Engineer: The target is a TrmB family transcriptional regulator from Thermoplasmata.

Target sequence: MKYVPVEDDIKCSDIFHYLLDLNELDMKVYRHLSTDTKRADEIAEKIGKDRSTIHRSLQKLISCGLCKRERHLLDGGGHYYVYTAVPPEIVKKMVKSCIDSWYENMNDALKHFDDEFFSEK

Starting nanobody, numbered sequentially along the chain: QVQLQESGGGLVQPGGSLRLSCAASGRTFNIISGSWFRQAPGKEREFVATATGNGGFTFYADSVQGRFTVSRDNAKNTVYLQMNSLKPEDTAVYYCAIKDFSGGGLVKTYWGQGTQVTVSS

A model of the two together, with the target as the first chain:
């Protein structure tokens, strides 16, 4: 059996890694958003990665419901995007839904234990 | 061997509708979330929509909010994207991404090969 580590307290980073398939860079990007709204180039500079790498990580975080993108207009025309962490209460509800799905699937497998092993054939 | 089979793409007139499907096969799946991304020629791949949990949480990119609906059929291990009021700007290859926890407590992300959606007169 492969493990979720349970010897120590489970941390949010463990949940994000195991349930959302987020890597270390993704979590680093997310932490930079938890304090304020940022542009991708600001995050790229702080982390020391190119902008396209940060953009891919931001799209992944958006797809997981952890951040949002907003468009802002420039005075001379054009626009830029800023990224903001989704409010924690919403993130908690979404992650709880994922945990519940995981739990239900494991329980369903267990409920069919006797059929799987004793119904034979 | 895991297979994701995307379908439902094609050529459609502006204002038309398409329904994309992404079916997972090859074994039993315990899908945590299903997402759609798209990539237009010369652009980076961008997030479109996600359904997470048992379909209870959905989120969308700003550009498709109100026009696209993502959903899941867990009995068929299938994720759908209903696309209404299509615009030429929606022209792209659409990719399905499924997060599944199969055999070991770790979630893995599986990607489809993509299906072309073309919106033009």

Analyst: All structures and outcomes here are model predictions, so experiments might show different effects on binding.

Engineer: The first step is F59L in the binder's CDR2, where the phenylalanine rests against target C64, G65 and M94. What happens?

Analyst: It is predicted to destabilize the complex severely, and the nanobody has no reliable placement. Leucine is also hydrophobic, but it probably cannot cover this patch as a broad, flat ring does.

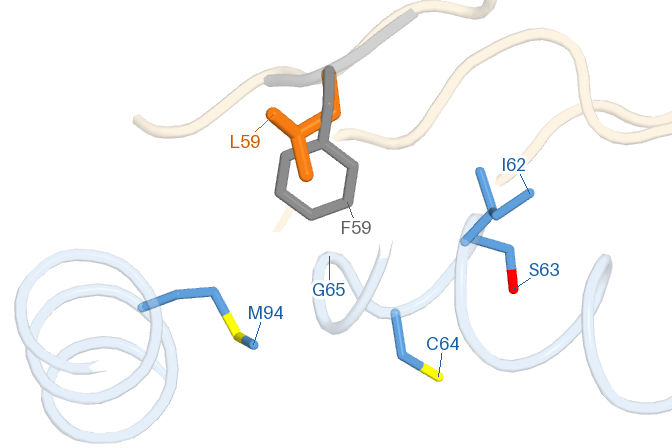
F59L is shown by target C64, G65 and M94, with the old side chain gray, the new one orange and target residues blue. The close-ups each come from a single predicted structure, whose polar contacts are dashed; a bond that most other predictions lack is treated as absent in the text.

Engineer: What about G104L in CDR3? The glycine only grazes target K2 and Y3.

Analyst: The predicted effect is neutral, so G104 stays. Leucine merely brushes the same residues and target M1, while binder F101 loses contact with target M106. The added side chain seems to find no pocket to fill.

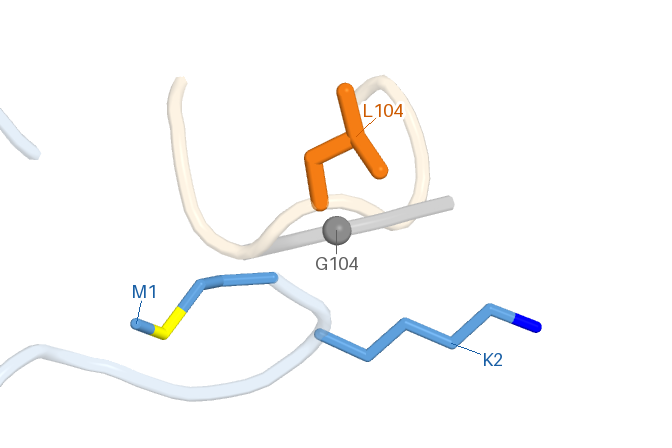
G104L is shown near target M1 and K2.

Engineer: Next is F57T in CDR2. This ring lies against target K93, M94 and S97.

Analyst: Predicted affinity falls, and the binding mode becomes uncertain. A small, polar threonine probably offers too little nonpolar surface to the methionine. The starting sequence remains the working design.

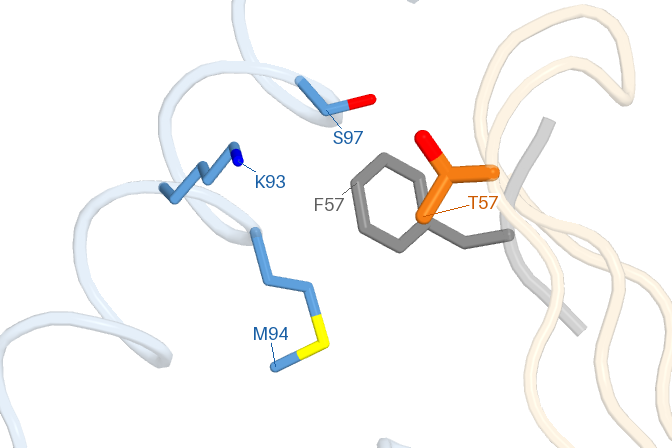
F57T is shown with target K93, M94 and S97.

Engineer: Suppose T50Y and V107H come together. Binder T50, in CDR2, hydrogen-bonds to the backbone of target S63. V107, in CDR3, pairs backbones with target Y18 and sits against Y18 and L19.

Analyst: The pair is predicted to be highly damaging, with no dependable docking. Tyrosine may be too large for the threonine's place, and histidine may be too polar for the valine's. Either or both could be responsible.

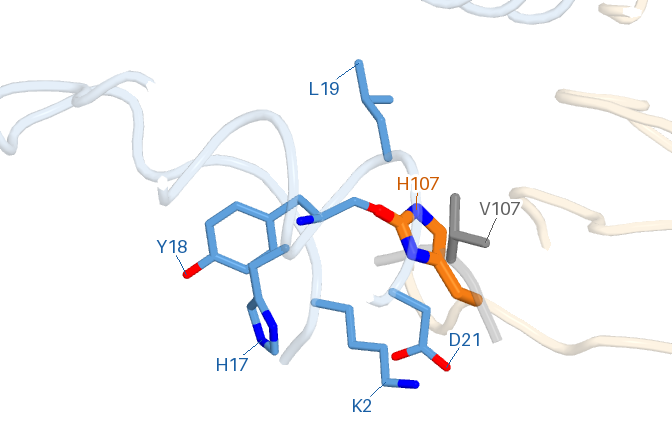
V107H, one of the two mutations, is shown near target Y18, L19 and D21.

Engineer: And G53N with G103Q? The CDR2 glycine lightly touches target S97, C98 and S101, and the CDR3 glycine just reaches target K2.

Analyst: Together they are predicted to be tolerated, with no real gain, and neither is kept. Binder N53 hydrogen-bonds to target S101, while Q103 only skims the target's N-terminus. Backbone hydrogen bonds appear elsewhere, but binder I32, T52 and F57 lose some packing on the target helix, so gains and losses may cancel.

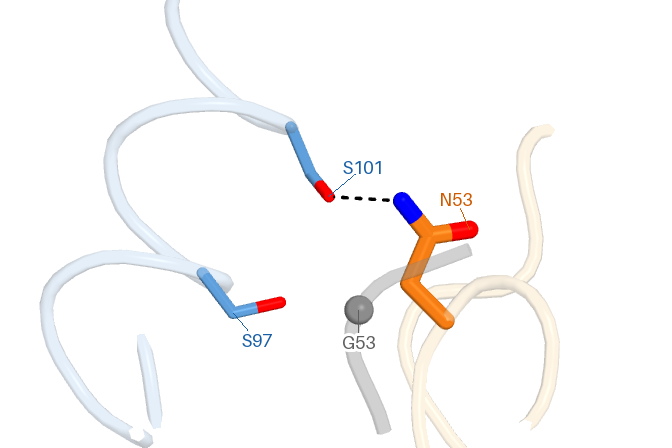
G53N, one of the two mutations, is shown with target S97 and S101.

Engineer: How does F57V fare, replacing the ring that meets target K93, M94 and S97?

Analyst: It is predicted to impair binding greatly, leaving no trustworthy model of the complex. Valine is nonpolar but as short as threonine, which suggests that this position needs reach as well as hydrophobicity.

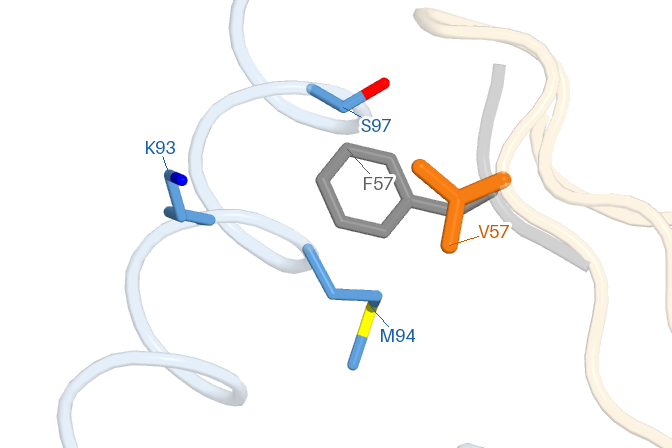
F57V is shown beside target K93, M94 and S97.

Engineer: Now G55D, at a CDR2 glycine that has no consistent contact with the target.

Analyst: This is predicted to stabilize the complex, and it enters the working design. Binder D55 rests on target S97 and makes a backbone hydrogen bond with it. Binder N54 also pairs backbones with S97, and framework E44 and R45 gain contacts with target S52 and H55. The benefit may come from settling the loop against the helix, since the new charge forms no salt bridge.

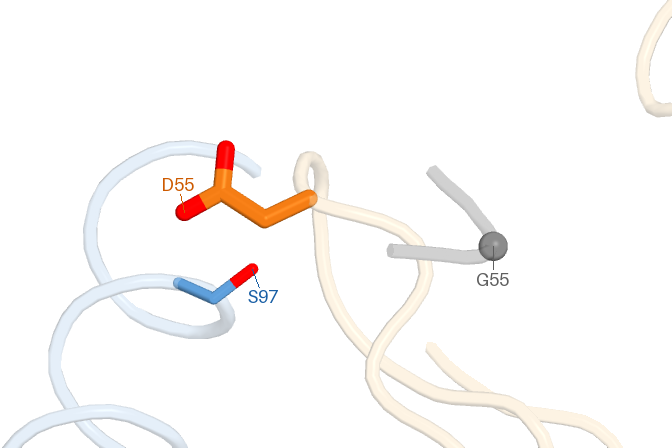
G55D is shown next to target S97.

Engineer: On that background, what do G53Q and F57Y do? Binder G53 is in faint contact with target S97 and C98, and F57 leans on target M94.

Analyst: They are predicted to be strongly deleterious, and no convincing pose emerges. Glutamine might crowd a gap that accommodated the shorter asparagine, or the tyrosine hydroxyl might fit poorly. This step cannot separate the two.

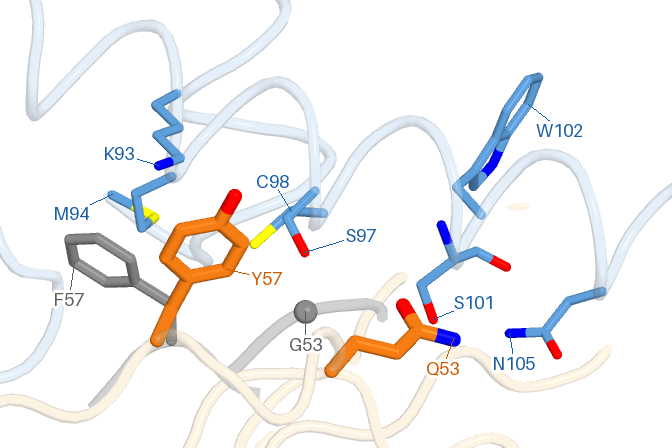
G53Q and F57Y are shown along the target stretch from K93 to N105.

Engineer: Consider S35T in CDR1. The serine makes only glancing contact with target S63.

Analyst: Predicted affinity falls sharply, and the nanobody's position is no longer well defined. So light a contact does not explain this, though the extra methyl may lack room.

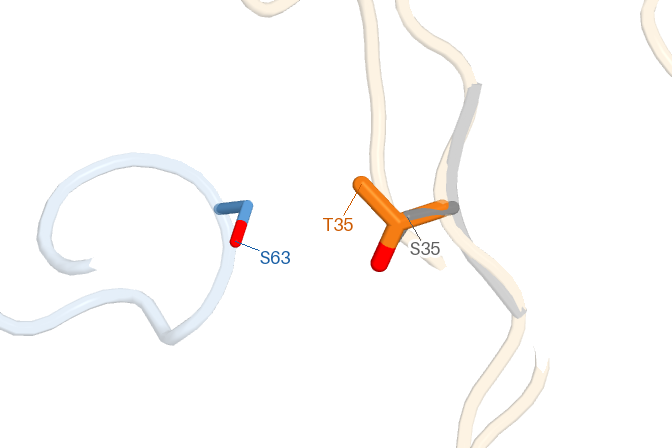
S35T is shown near target S63.

Engineer: Also in CDR1, there is N30R. The asparagine sits against target N105.

Analyst: The mutation is predicted to be advantageous and joins G55D in the working design. Arginine forms salt bridges with target E104 and D108, plus a backbone hydrogen bond with N105. Its long, positive side chain suits this acidic stretch of helix, apparently outweighing the contacts that binder I32 and N54 lose with target C98 and S101.

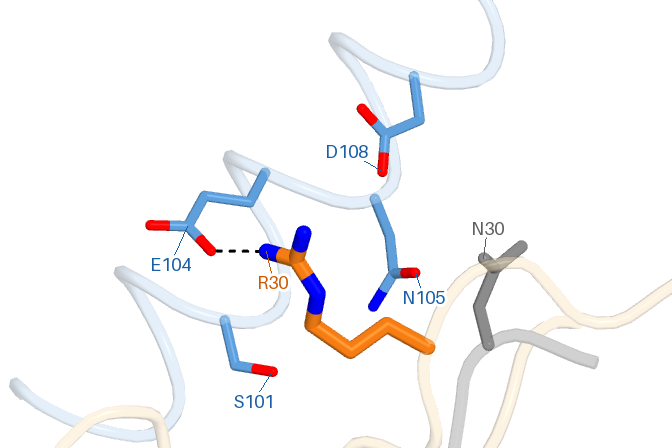
N30R is shown with target S101, E104, N105 and D108.

Engineer: What comes of T52I, where the CDR2 threonine contacts target M94 and C98?

Analyst: Predicted affinity is essentially unchanged, so the mutation is not adopted here. Isoleucine touches the same residues, and binder I32 and F59 gain packing on target C98 and M94. However, binder R30 loses both salt bridges, which may offset the added hydrophobic contact.

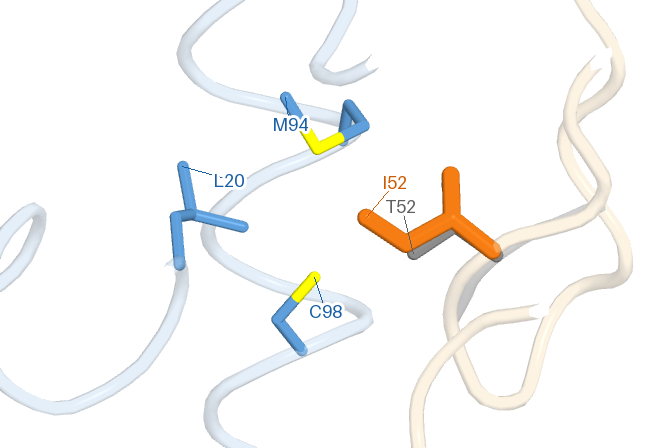
T52I is shown among target L20, M94 and C98.

Engineer: Then take T52I together with N54L. Binder T52 meets target M94 and C98. N54 makes backbone hydrogen bonds with target S97, lies against D100 and S101, and hydrogen-bonds to E104.

Analyst: The combination is predicted to improve binding, and both carry forward. Binder I52 keeps the threonine's partners. L54 retains the S97 bonds, adds a backbone bond with S101, and packs along target D100, S101 and E104. Binder R30 keeps its bridge to target D108 but loses the one to E104, and binder D55 comes near the like-charged target D100. Since T52I alone was neutral, the gain likely comes from leucine lying along the helix, by itself or in concert with isoleucine.

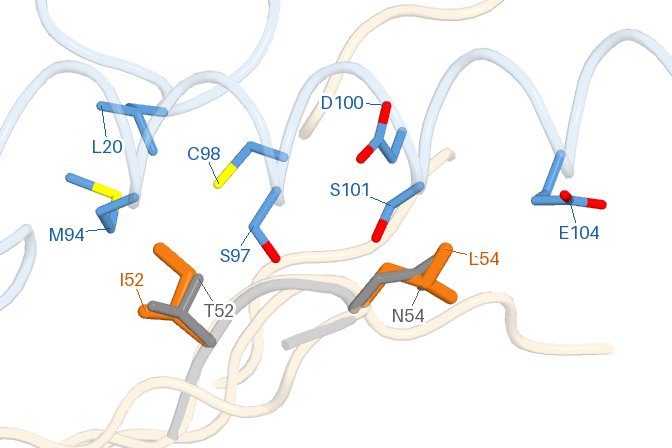
T52I and N54L are shown with target M94, S97, C98, D100, S101 and E104.

Engineer: How about L54P with T109I? Binder L54 has those backbone bonds and packing contacts, and T109, in CDR3, hydrogen-bonds to target D21 through both side chain and backbone.

Analyst: The two are predicted to destabilize the complex badly, with no credible bound arrangement. Proline lacks an amide hydrogen and constrains the loop, while isoleucine lacks the hydroxyl that bonds to D21. Both are plausible causes, and neither is isolated.

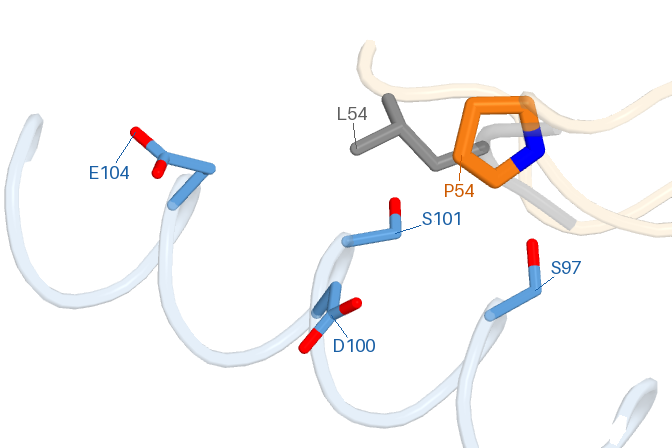
L54P, one of the two mutations, is shown with target S97, D100, S101 and E104.

Engineer: In CDR3, binder L106 rests on target Y18. What does L106F do?

Analyst: It is predicted to be neutral, and the working design keeps leucine. Phenylalanine also lies on Y18, and binder T50 picks up packing against target S63. A larger ring seems to add little at this spot.

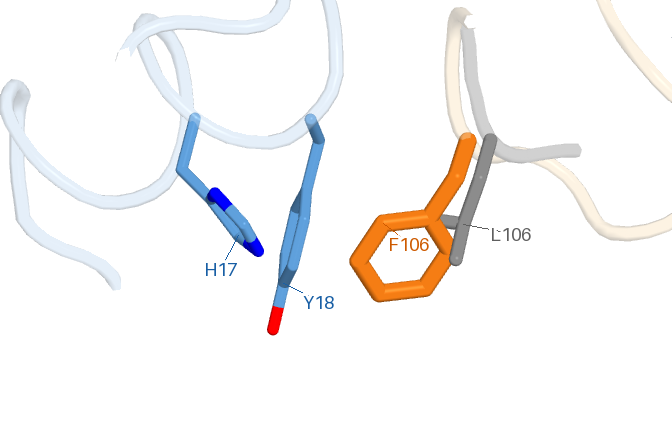
L106F is shown beside target H17 and Y18.

Engineer: And F57I with L106P? In this design binder F57 touches target K93, M94 and S97, and L106 touches target Y18.

Analyst: This pair is predicted to be beneficial, and both mutations are kept. Binder I57 contacts only target M94, and P106 stays on Y18. Isoleucine is longer than valine or threonine and may reach the methionine well enough, while proline may stiffen CDR3 in its bound shape. The contacts alone do not explain the gain, and neither mutation can be credited separately.

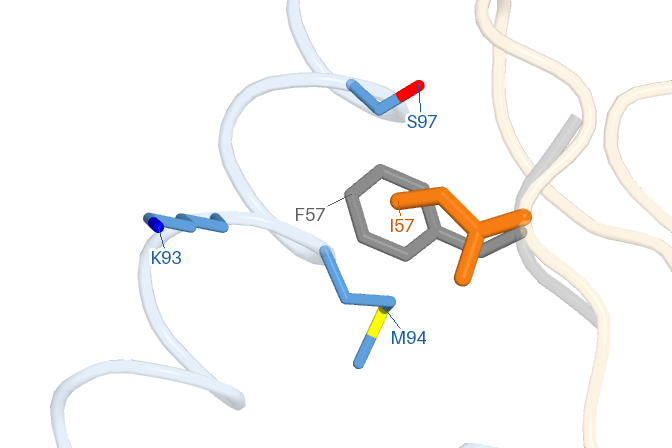
F57I, one of the two mutations, is shown with target K93, M94 and S97.

Engineer: What about T109D, at the binder threonine that hydrogen-bonds to target D21?

Analyst: It is predicted to be very damaging and is discarded. The hydrogen bonds disappear, and two negative charges sit close together, probably repelling each other. Binder F59 also shifts off target S63 and C64 toward M94.

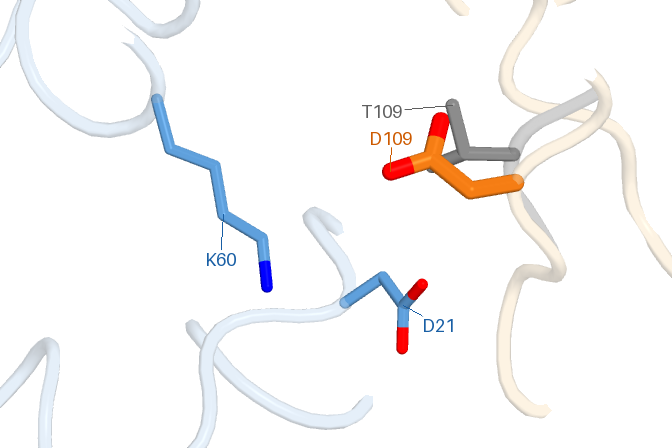
T109D is shown with target D21 and K60.

Engineer: Which design comes out best overall?

Analyst: It carries N30R, T52I, N54L, G55D, F57I and L106P. Its predicted binding is far better than that of the starting nanobody, and its interface is modelled with confidence.

Final sequence: QVQLQESGGGLVQPGGSLRLSCAASGRTFRIISGSWFRQAPGKEREFVATAIGLDGITFYADSVQGRFTVSRDNAKNTVYLQMNSLKPEDTAVYYCAIKDFSGGGPVKTYWGQGTQVTVSS

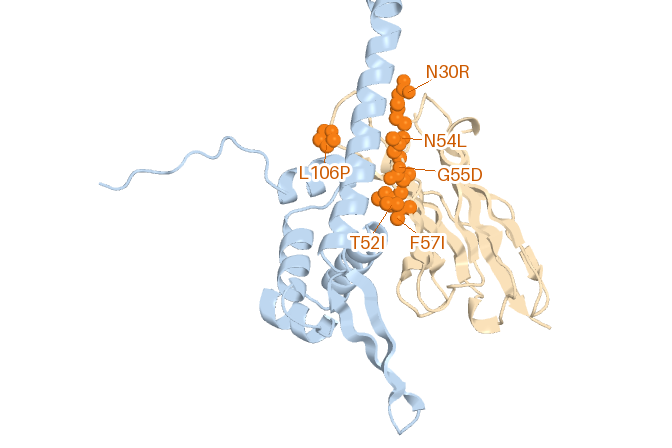
The whole final complex is shown with the target pale blue, the binder pale orange and the mutated side chains as orange spheres.

Engineer: So what does this target want from a binder?

Analyst: Along the target helix from M94 to D108, the predictions favor nonpolar side chains at binder positions 32, 52, 54 and 57, although threonine also serves at 52. They favor CDR2 backbone bonds to target S97, which accompany aspartate at 55, and arginine at binder position 30 facing target D108.

Around target S63, they favor keeping the binder's aromatic F59 and small S35 and T50, with framework F37 and F47 packed alongside. Framework E44 and E46 pair with target R51 and R69. At target Y18 to D21, the preferred design uses nonpolar residues at binder 106 and 107, backbone pairing through V107, and the hydroxyl of T109.

The predictions argue against leucine at binder 59, short side chains at 57, even one extra methyl at 35, and a negative charge facing target D21. Enlarging the binder's glycines at 103 and 104 shows no benefit. Tyrosine at binder 50 or 57, glutamine at 53, proline at 54, histidine at 107 and isoleucine at 109 deserve caution, though each appears only within a damaging pair.